User: The target is Replication factor A protein 3 from Bdelloidea.

Target sequence: MTHHYRINGSMIQQFSGKPVSIIGTVSKVHPSGNVLDLETSDQQHIVVRSSDHIVDVSPGNIIEVLGEVDNRNQIACDTIVTFESEQTANFDMDMYNQAVMLFQHYPQDYLVNL

Starting minibinder: MSERKRKQMEFLIDLLLSILQAGTIMFMILKNRAVSEMKKALKKGDLEKVEEIAEEFKKEVRKLFEKTEELVEEVIEKMKKVLKQ

Computed backbone of the complex, before any changes:
């Protein structure tokens, strides 16, 4: 029952060594085939490393990366989950980023003195 | 009704909408992950793993619903306070 913390790019450093889930758009698949560059939901650029060759991933794809934040603030990837074309057509990355921030921060911080 | 109460209520309505939209997006993501992983396990013939993924999906959906409801309840409590001031 491994819980992955759902984060964006700005949260990576505070989750060093932790299992994380991060969603973004692939910006580059490196020639080695086991490294990719990801643009996160808050438009930060990160590196994702896999021990295996990454298949079925191309620049422009939206993916979910399940892995661990390493000591270089890169993601050591366990699993890549792809979205079907129909699912990506309606995916609102900005709204997803707002959801990440809302669910990571307890709403008490939003509901101060009204 | 005062302008201050109206602005406070408008803010709380917007916050409630944001919470519900977050829940909807998170449910879509959980569904996508579960379906993707079940298909991979099925291709490998690992039917026991397919069932495990479905059970994990059920637990994650329950947690998502509970968190979303908790956030909605907090907004409702704030709405009640606005109406009493």
């Amino acid at each position: 029952m491994t819980h992955h913390y759902r984060i964006n790019g700005s949260m990576i450093q505070q989750f060093s060594g932790k299992p994380v889930s991060i969603i973004g758009t692939v910006s580059k698949v490196h020639p080695s085939g086991n490294v990719l560059d990801l643009e996160t939901s808050d438009q930060q650029h990160i590196v994702v490393r896999s021990s295996d060759h990454i298949v079925d991933v191309s620049p422009g794809n939206i993916i979910e990366v399940l892995g661990e934040v390493d000591n270089r603030n890169q993601i050591a990837c366990d699993t890549i989950v792809t979205f079907e074309s129909e699912q990506t057509a309606n995916f609102d990355m900005d709204m997803y980023n707002q959801a990440v921030m809302l669910f990571q921060h307890y709403p008490q911080d939003y509901l101060v003195n009204l | 009704m005062s302008e201050r109460k109206r602005k406070q209520m408008e803010f709380l309505i917007d916050l409630l909408l944001s919470i519900l939209q977050a829940g909807t997006i998170m449910f879509m993501i959980l569904k996508n992950r579960a379906v993707s992983e079940m298909k991979k396990a099925l291709k490998k013939g690992d039917l026991e793993k397919v069932e495990e993924i479905a059970e994990e999906f059920k637990k994650e959906v329950r947690k998502l619903f509970e968190k979303t409801e908790e956030l909605v309840e907090e907004v409702i409590e704030k709405m009640k306070k606005v109406l009493k001031q």

Model: All structures and outcomes here are computed predictions, not experimental measurements.

User: What do A22H and K59V do to the binder?

Model: The variant scores far below the starting design, and its placement becomes uncertain. A22, in helix 1, sits against target A99 and F103, while K59, in helix 2, only grazes target M1. Histidine may crowd that hydrophobic spot, though the substitutions are not tested separately.

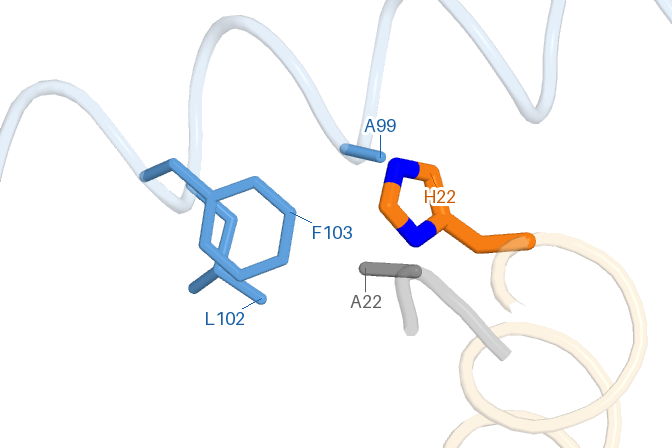
A22H near target A99, L102 and F103, with the old side chain gray, the new one orange and target residues blue. Only one of the repeated predictions is pictured each time, with dashes for its possible hydrogen bonds; the discussion ignores those that don't recur across predictions.

User: What about K40L with L71A?

Model: The pair is predicted to be harmful, leaving no reliable binding arrangement. Leucine cannot make the side-chain hydrogen bond from K40, in helix 1, to the target's I80 backbone. Alanine shortens L71, in helix 2, which rests on target F103 and P107. Either loss could matter.

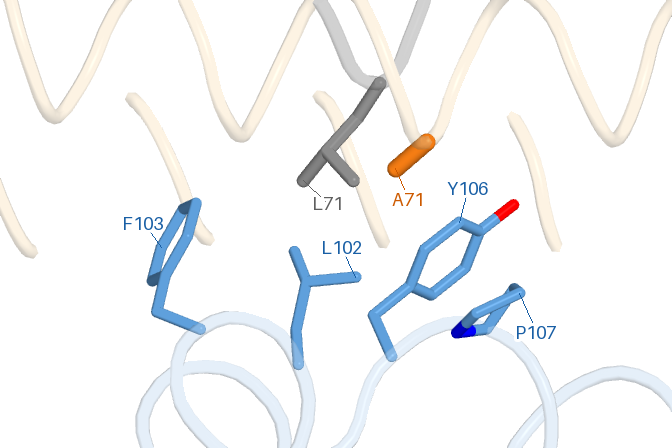
L71A near target L102, F103, Y106 and P107.

User: And Q8E with E74R?

Model: This variant comes out behind in the prediction and cannot be placed with confidence. In helix 1, Q8 leans on target L114, a hydrophobic neighbor that may suit glutamate poorly. E74, in helix 2, merely brushes the target around P107, so its contacts explain little.

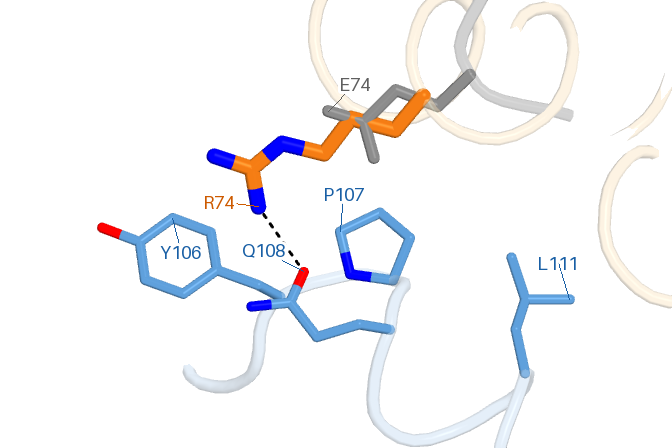
E74R near target Y106, P107, Q108 and L111.

User: How do L15P and V75A fare?

Model: They underperform in silico, with no dependable model of the complex. L15 lies against target Y110 and L111, and proline probably both sacrifices that packing and distorts helix 1. V75, in helix 2, has no consistent target contact.

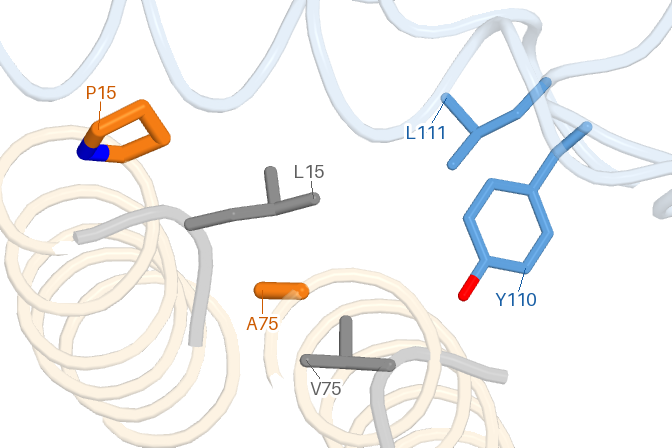
L15P and V75A with target Y110 and L111.

User: What happens with L12Q and M28I?

Model: The variant is expected to be a much weaker binder, and its position is unresolved. In helix 1, L12 meets target L114 and M28 meets target F91. Polar glutamine and branched isoleucine could each disturb these hydrophobic contacts.

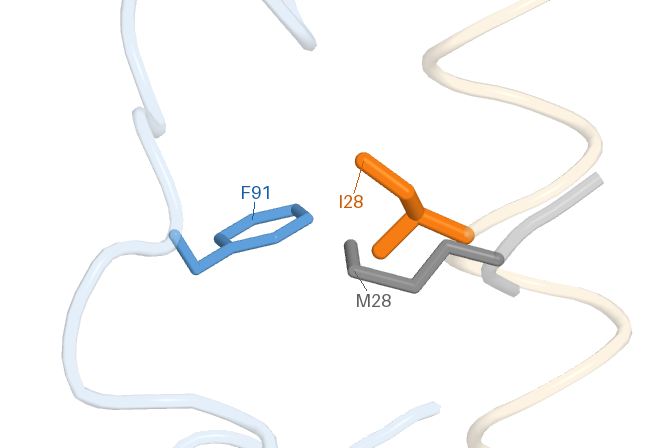
M28I beside target F91.

User: And I25F with M26Y?

Model: These score below the starting design, without a trustworthy fit. In helix 1, I25 touches target Y96, while M26 nestles among target R6, Y96, A99 and V100. Neighboring aromatic rings may be too bulky here.

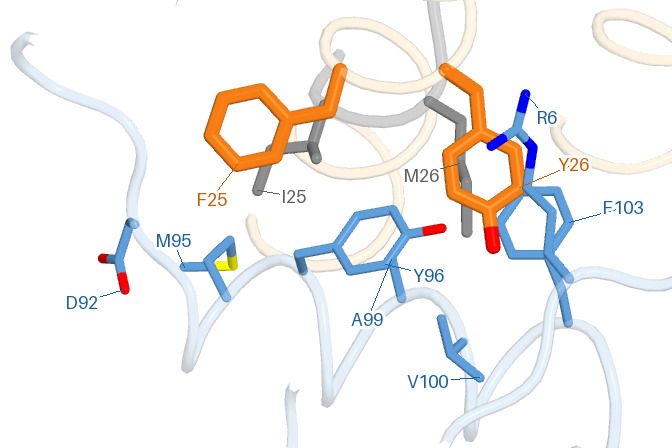
M26Y and I25F near target R6, M95, Y96, A99 and V100.

User: What comes of Q8K and S36V?

Model: The variant comes out ahead in the prediction and becomes the current lead. K8 keeps the contact with target L114. Further along helix 1, S36 scarcely reaches target V81, but valine packs against it, a plausible hydrophobic gain. Binder M28 also gains target Q87, and target E84 gains a backbone hydrogen bond from binder N32 and a salt bridge from binder K39. Neither substitution can take sole credit.

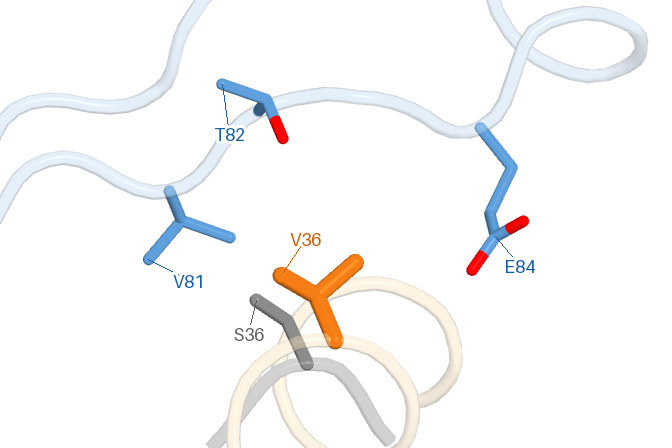
S36V near target V81, T82 and E84.

User: How about L15V and L64G?

Model: Together they are predicted to be very harmful, and the docking becomes doubtful. L15 rests on target L111, and L64, in helix 2, on target F103. Both substitutions remove hydrophobic bulk, and glycine may also loosen the helix.

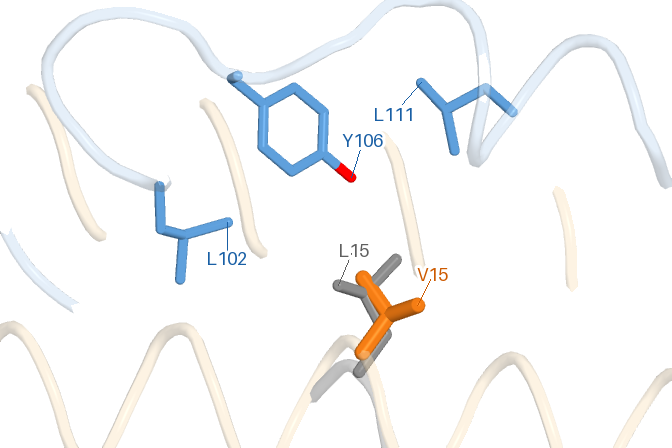
L15V, overlaid on the earlier design's pose, near target L102, Y106 and L111.

User: What do A22S and R33Y give?

Model: A variant that scores far below the current lead, with no convincing placement. Serine brings a hydroxyl to the hydrophobic spot at target A99 and F103. R33, in helix 1, lies near the like-charged target R6, but forms a salt bridge with target E64 and contacts target L66 and V81. Tyrosine cannot supply that bridge.

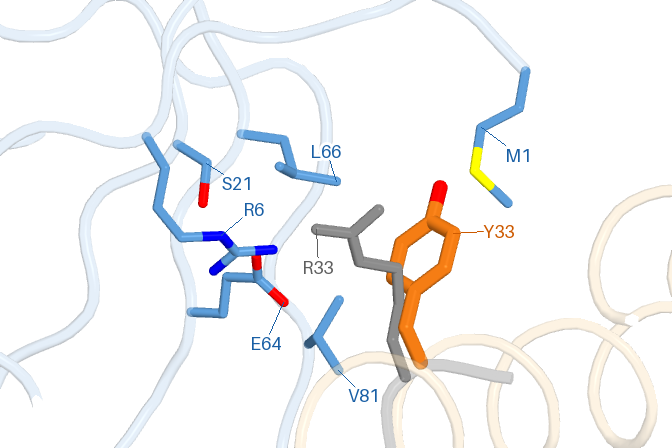
R33Y near target R6, E64, L66 and V81.

User: And I29V with K67E?

Model: This pair outperforms the current lead by a wide margin in silico and takes its place. In helix 1, the smaller V29 keeps target I23 and Y96 while giving up target F91. In helix 2, E67 retains lysine's contact with target F103 and adds a salt bridge to target R6. Binder R33 no longer sits close to that arginine, and binder N32 gains target Q87. Better charge pairing and an easier fit may both contribute.

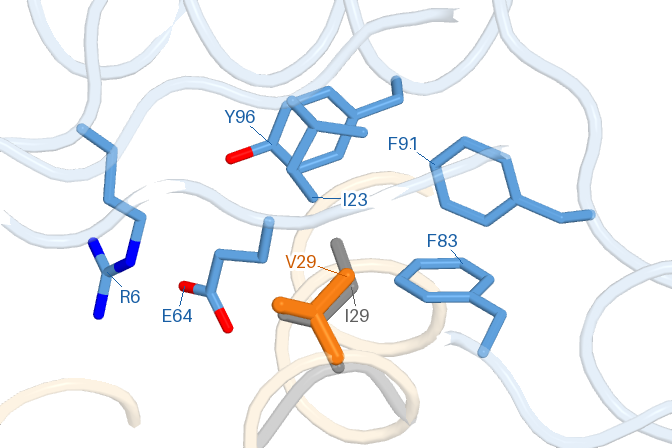
I29V near target I23, F83, F91 and Y96.

User: What is the effect of M26A and T68K?

Model: Much weaker binding is expected, and the arrangement is uncertain. M26 fills the space among target R6, A99, V100 and F103, which alanine probably leaves hollow. T68, in helix 2, only skims target F103, where lysine would add length and charge.

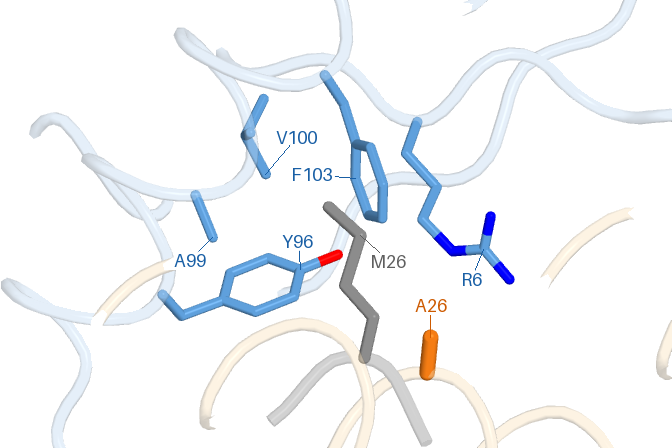
M26A near target R6, Y96, A99, V100 and F103.

User: And M26W with K63T?

Model: The variant comes out far behind in the prediction. Tryptophan keeps methionine's partners and adds target Y96, but helix 2 suffers: T63 lacks lysine's contact with target H3, binder E60 loses its hydrogen bond to that histidine, and binder L64 and E67 leave target F103. The large ring may wedge helix 2 away, although K63T could also be responsible.

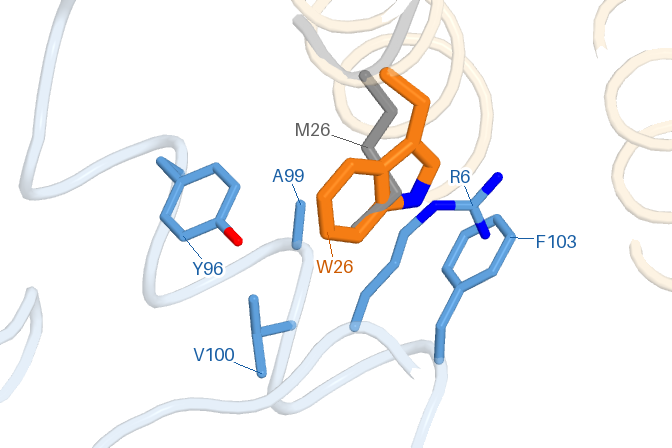
M26W near target R6, Y96, A99, V100 and F103.

User: What about G23S and E74W?

Model: They are predicted to be harmless, with no real gain, so the current lead stays. Position 23, in helix 1, grazes target F103 either way. W74 trades target Y106 for L111, while binder L12 loses target L114 and binder K78 loses target L111. These shifts may roughly cancel.

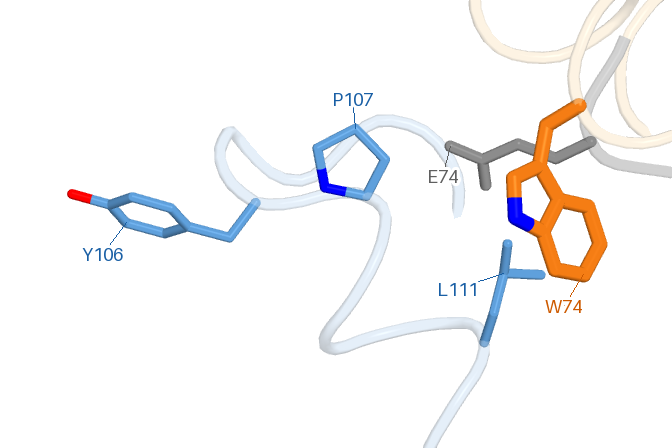
E74W near target Y106, P107 and L111.

User: How do I25K and N32D do?

Model: They underperform badly in silico, yielding no credible pose. Lysine puts a charge where I25 meets target F91, M95 and Y96. N32, in helix 1, hydrogen-bonds to the target backbone at T82 and E84, and aspartate lacks its side-chain donor. Both are plausible liabilities.

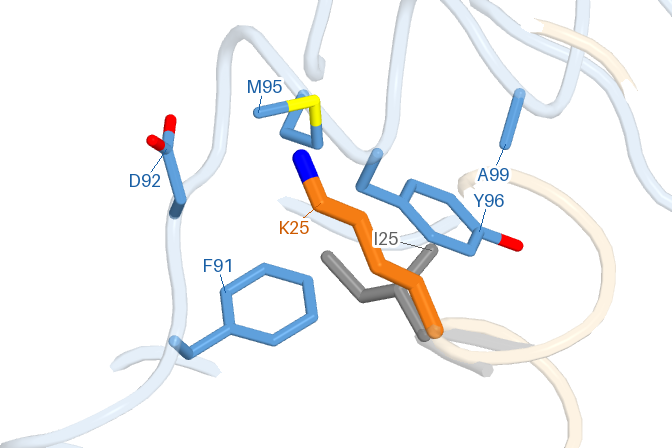
I25K, overlaid on the earlier design's pose, near target F91, M95 and Y96.

User: And A22R with E74D?

Model: The variant scores far below the current lead. R22 keeps target A99 but exchanges F103 for L102, and D74 loses target Y106. Binder L15 leaves target Y110, binder E60 and K63 leave target H3, and binder R33 again approaches target R6. Although binder V29 gains target F91, the long arginine seems to unsettle the interface.

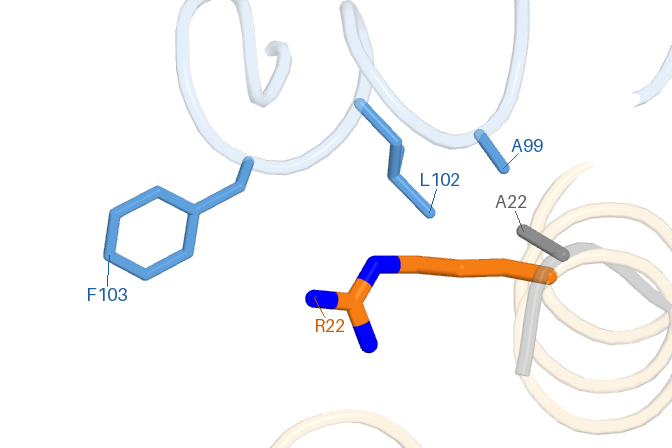
A22R near target A99, L102 and F103.

User: What do F11Q and E74R change?

Model: The variant scores about level with the current lead and is not kept. Q11, in helix 1, touches target L114 as phenylalanine does. R74 switches from target Y106 to L111, and binder L15 loses target Y110. Both substituted sites appear tolerant, hinting that Q8E caused the earlier decline with E74R, albeit in a different background.

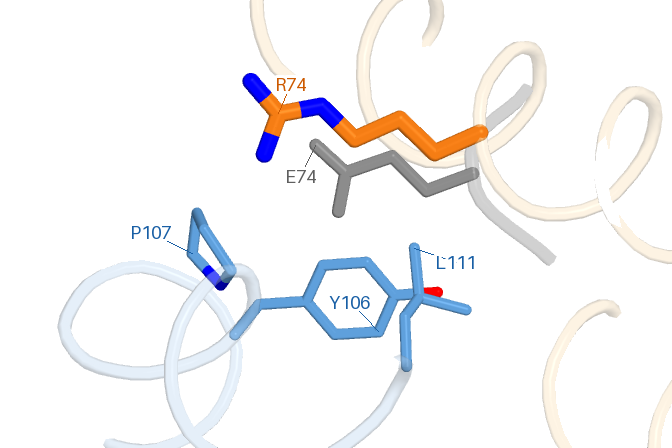
E74R near target Y106, P107 and L111.

User: What about K8Q and V29I?

Model: These reversions are predicted to be very harmful. Q8 loses lysine's faint touch on target L114, while I29 keeps target I23 and Y96 and regains F91. The contacts do not explain so large a drop. Both comparisons at position 29 favor valine, but neither isolates it.

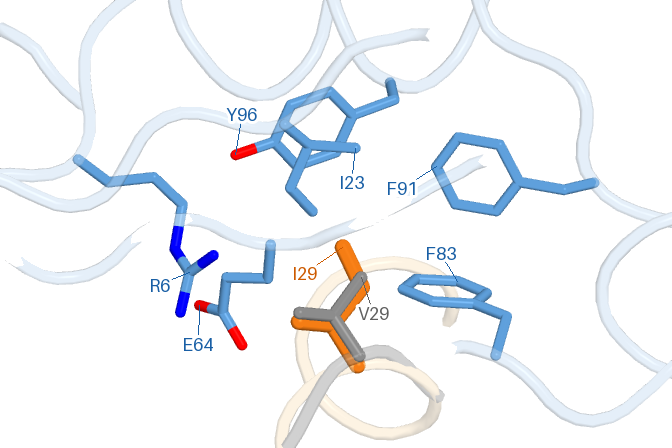
V29I near target I23, F83, F91 and Y96.

User: And Q21K with M26L?

Model: The variant is expected to be a stronger binder and becomes the current lead. In helix 1, K21 has less contact with target M95 than glutamine does. L26 keeps target R6, A99 and F103 and swaps V100 for Y96, while binder T68 settles against target F103. Leucine may fill this pocket without crowding it, though K21 could contribute too.

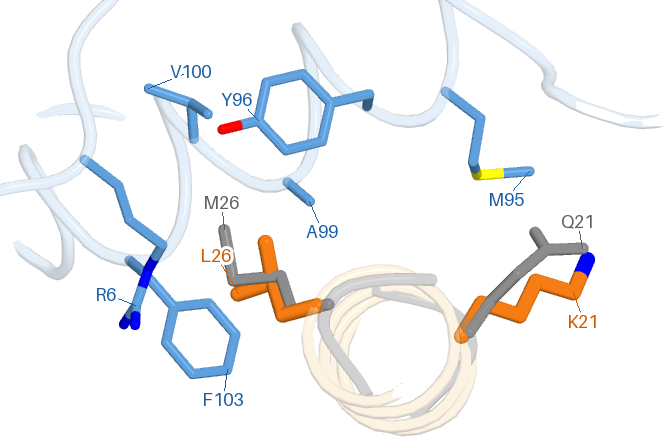
M26L and Q21K near target R6, M95, Y96, A99, V100 and F103.

User: How do R33E and K78E fare?

Model: They come out far behind in the prediction. E33 gains a salt bridge to target R6, but faces the negative target E64, arginine's former partner, and loses target L66 and V81. E78, in helix 2, loses lysine's contact with target L111. Binder L26, N32 and E37 also shed contacts, though N32 gains a hydrogen bond to target Q87. Repulsion from E64 plausibly outweighs the new bridge.

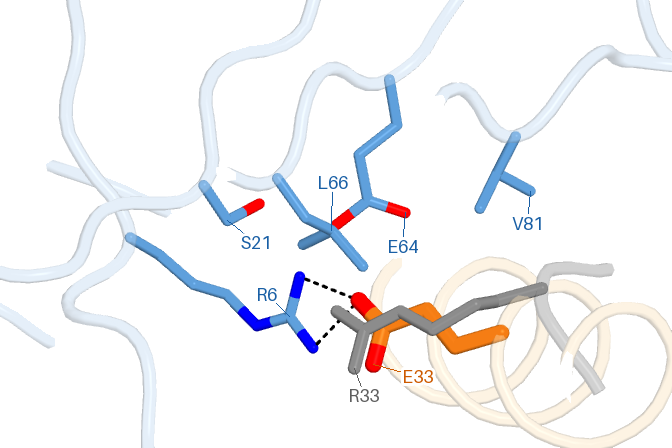
R33E near target R6, S21, E64, L66 and V81.

User: Which design is best overall?

Model: The one carrying Q8K, Q21K, M26L, I29V, S36V and K67E. It scores far above the start, with a confidently predicted interface.

Final sequence: MSERKRKKMEFLIDLLLSILKAGTILFMVLKNRAVVEMKKALKKGDLEKVEEIAEEFKKEVRKLFEETEELVEEVIEKMKKVLKQ

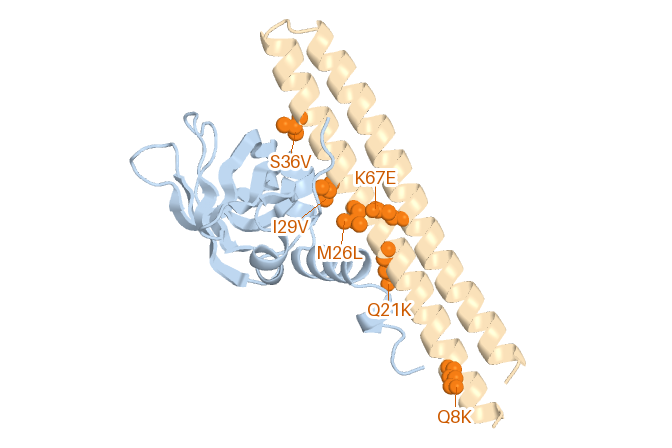
The final complex, with the target pale blue, the binder pale orange and side chains differing from the start as orange spheres.

User: What does this target want from a binder?

Model: With the caveat that substitutions come in pairs, the predictions favor closely fitted hydrophobic side chains along binder helix 1. That means alanine at 22, isoleucine at 25, leucine at 26 and valine at 29 against target I23, F91, Y96, A99 and F103. Leucines at 12 and 15 cover target Y110, L111 and L114, and valine at 36 covers target V81. From helix 2, L64 and L71 flank target F103.

Around this core, they favor complementary polar groups: binder R33 with target E64, binder E67 with target R6, binder K39 with target E84, and binder N32 and K40 donating hydrogen bonds to the target backbone. Binder positions 11, 23 and 74 look more forgiving.

They disfavor bulky or polar residues at 22, aromatic rings or alanine at 26, charge at 25, acids at 32 and 33, and proline or glycine replacing the helices' contact leucines.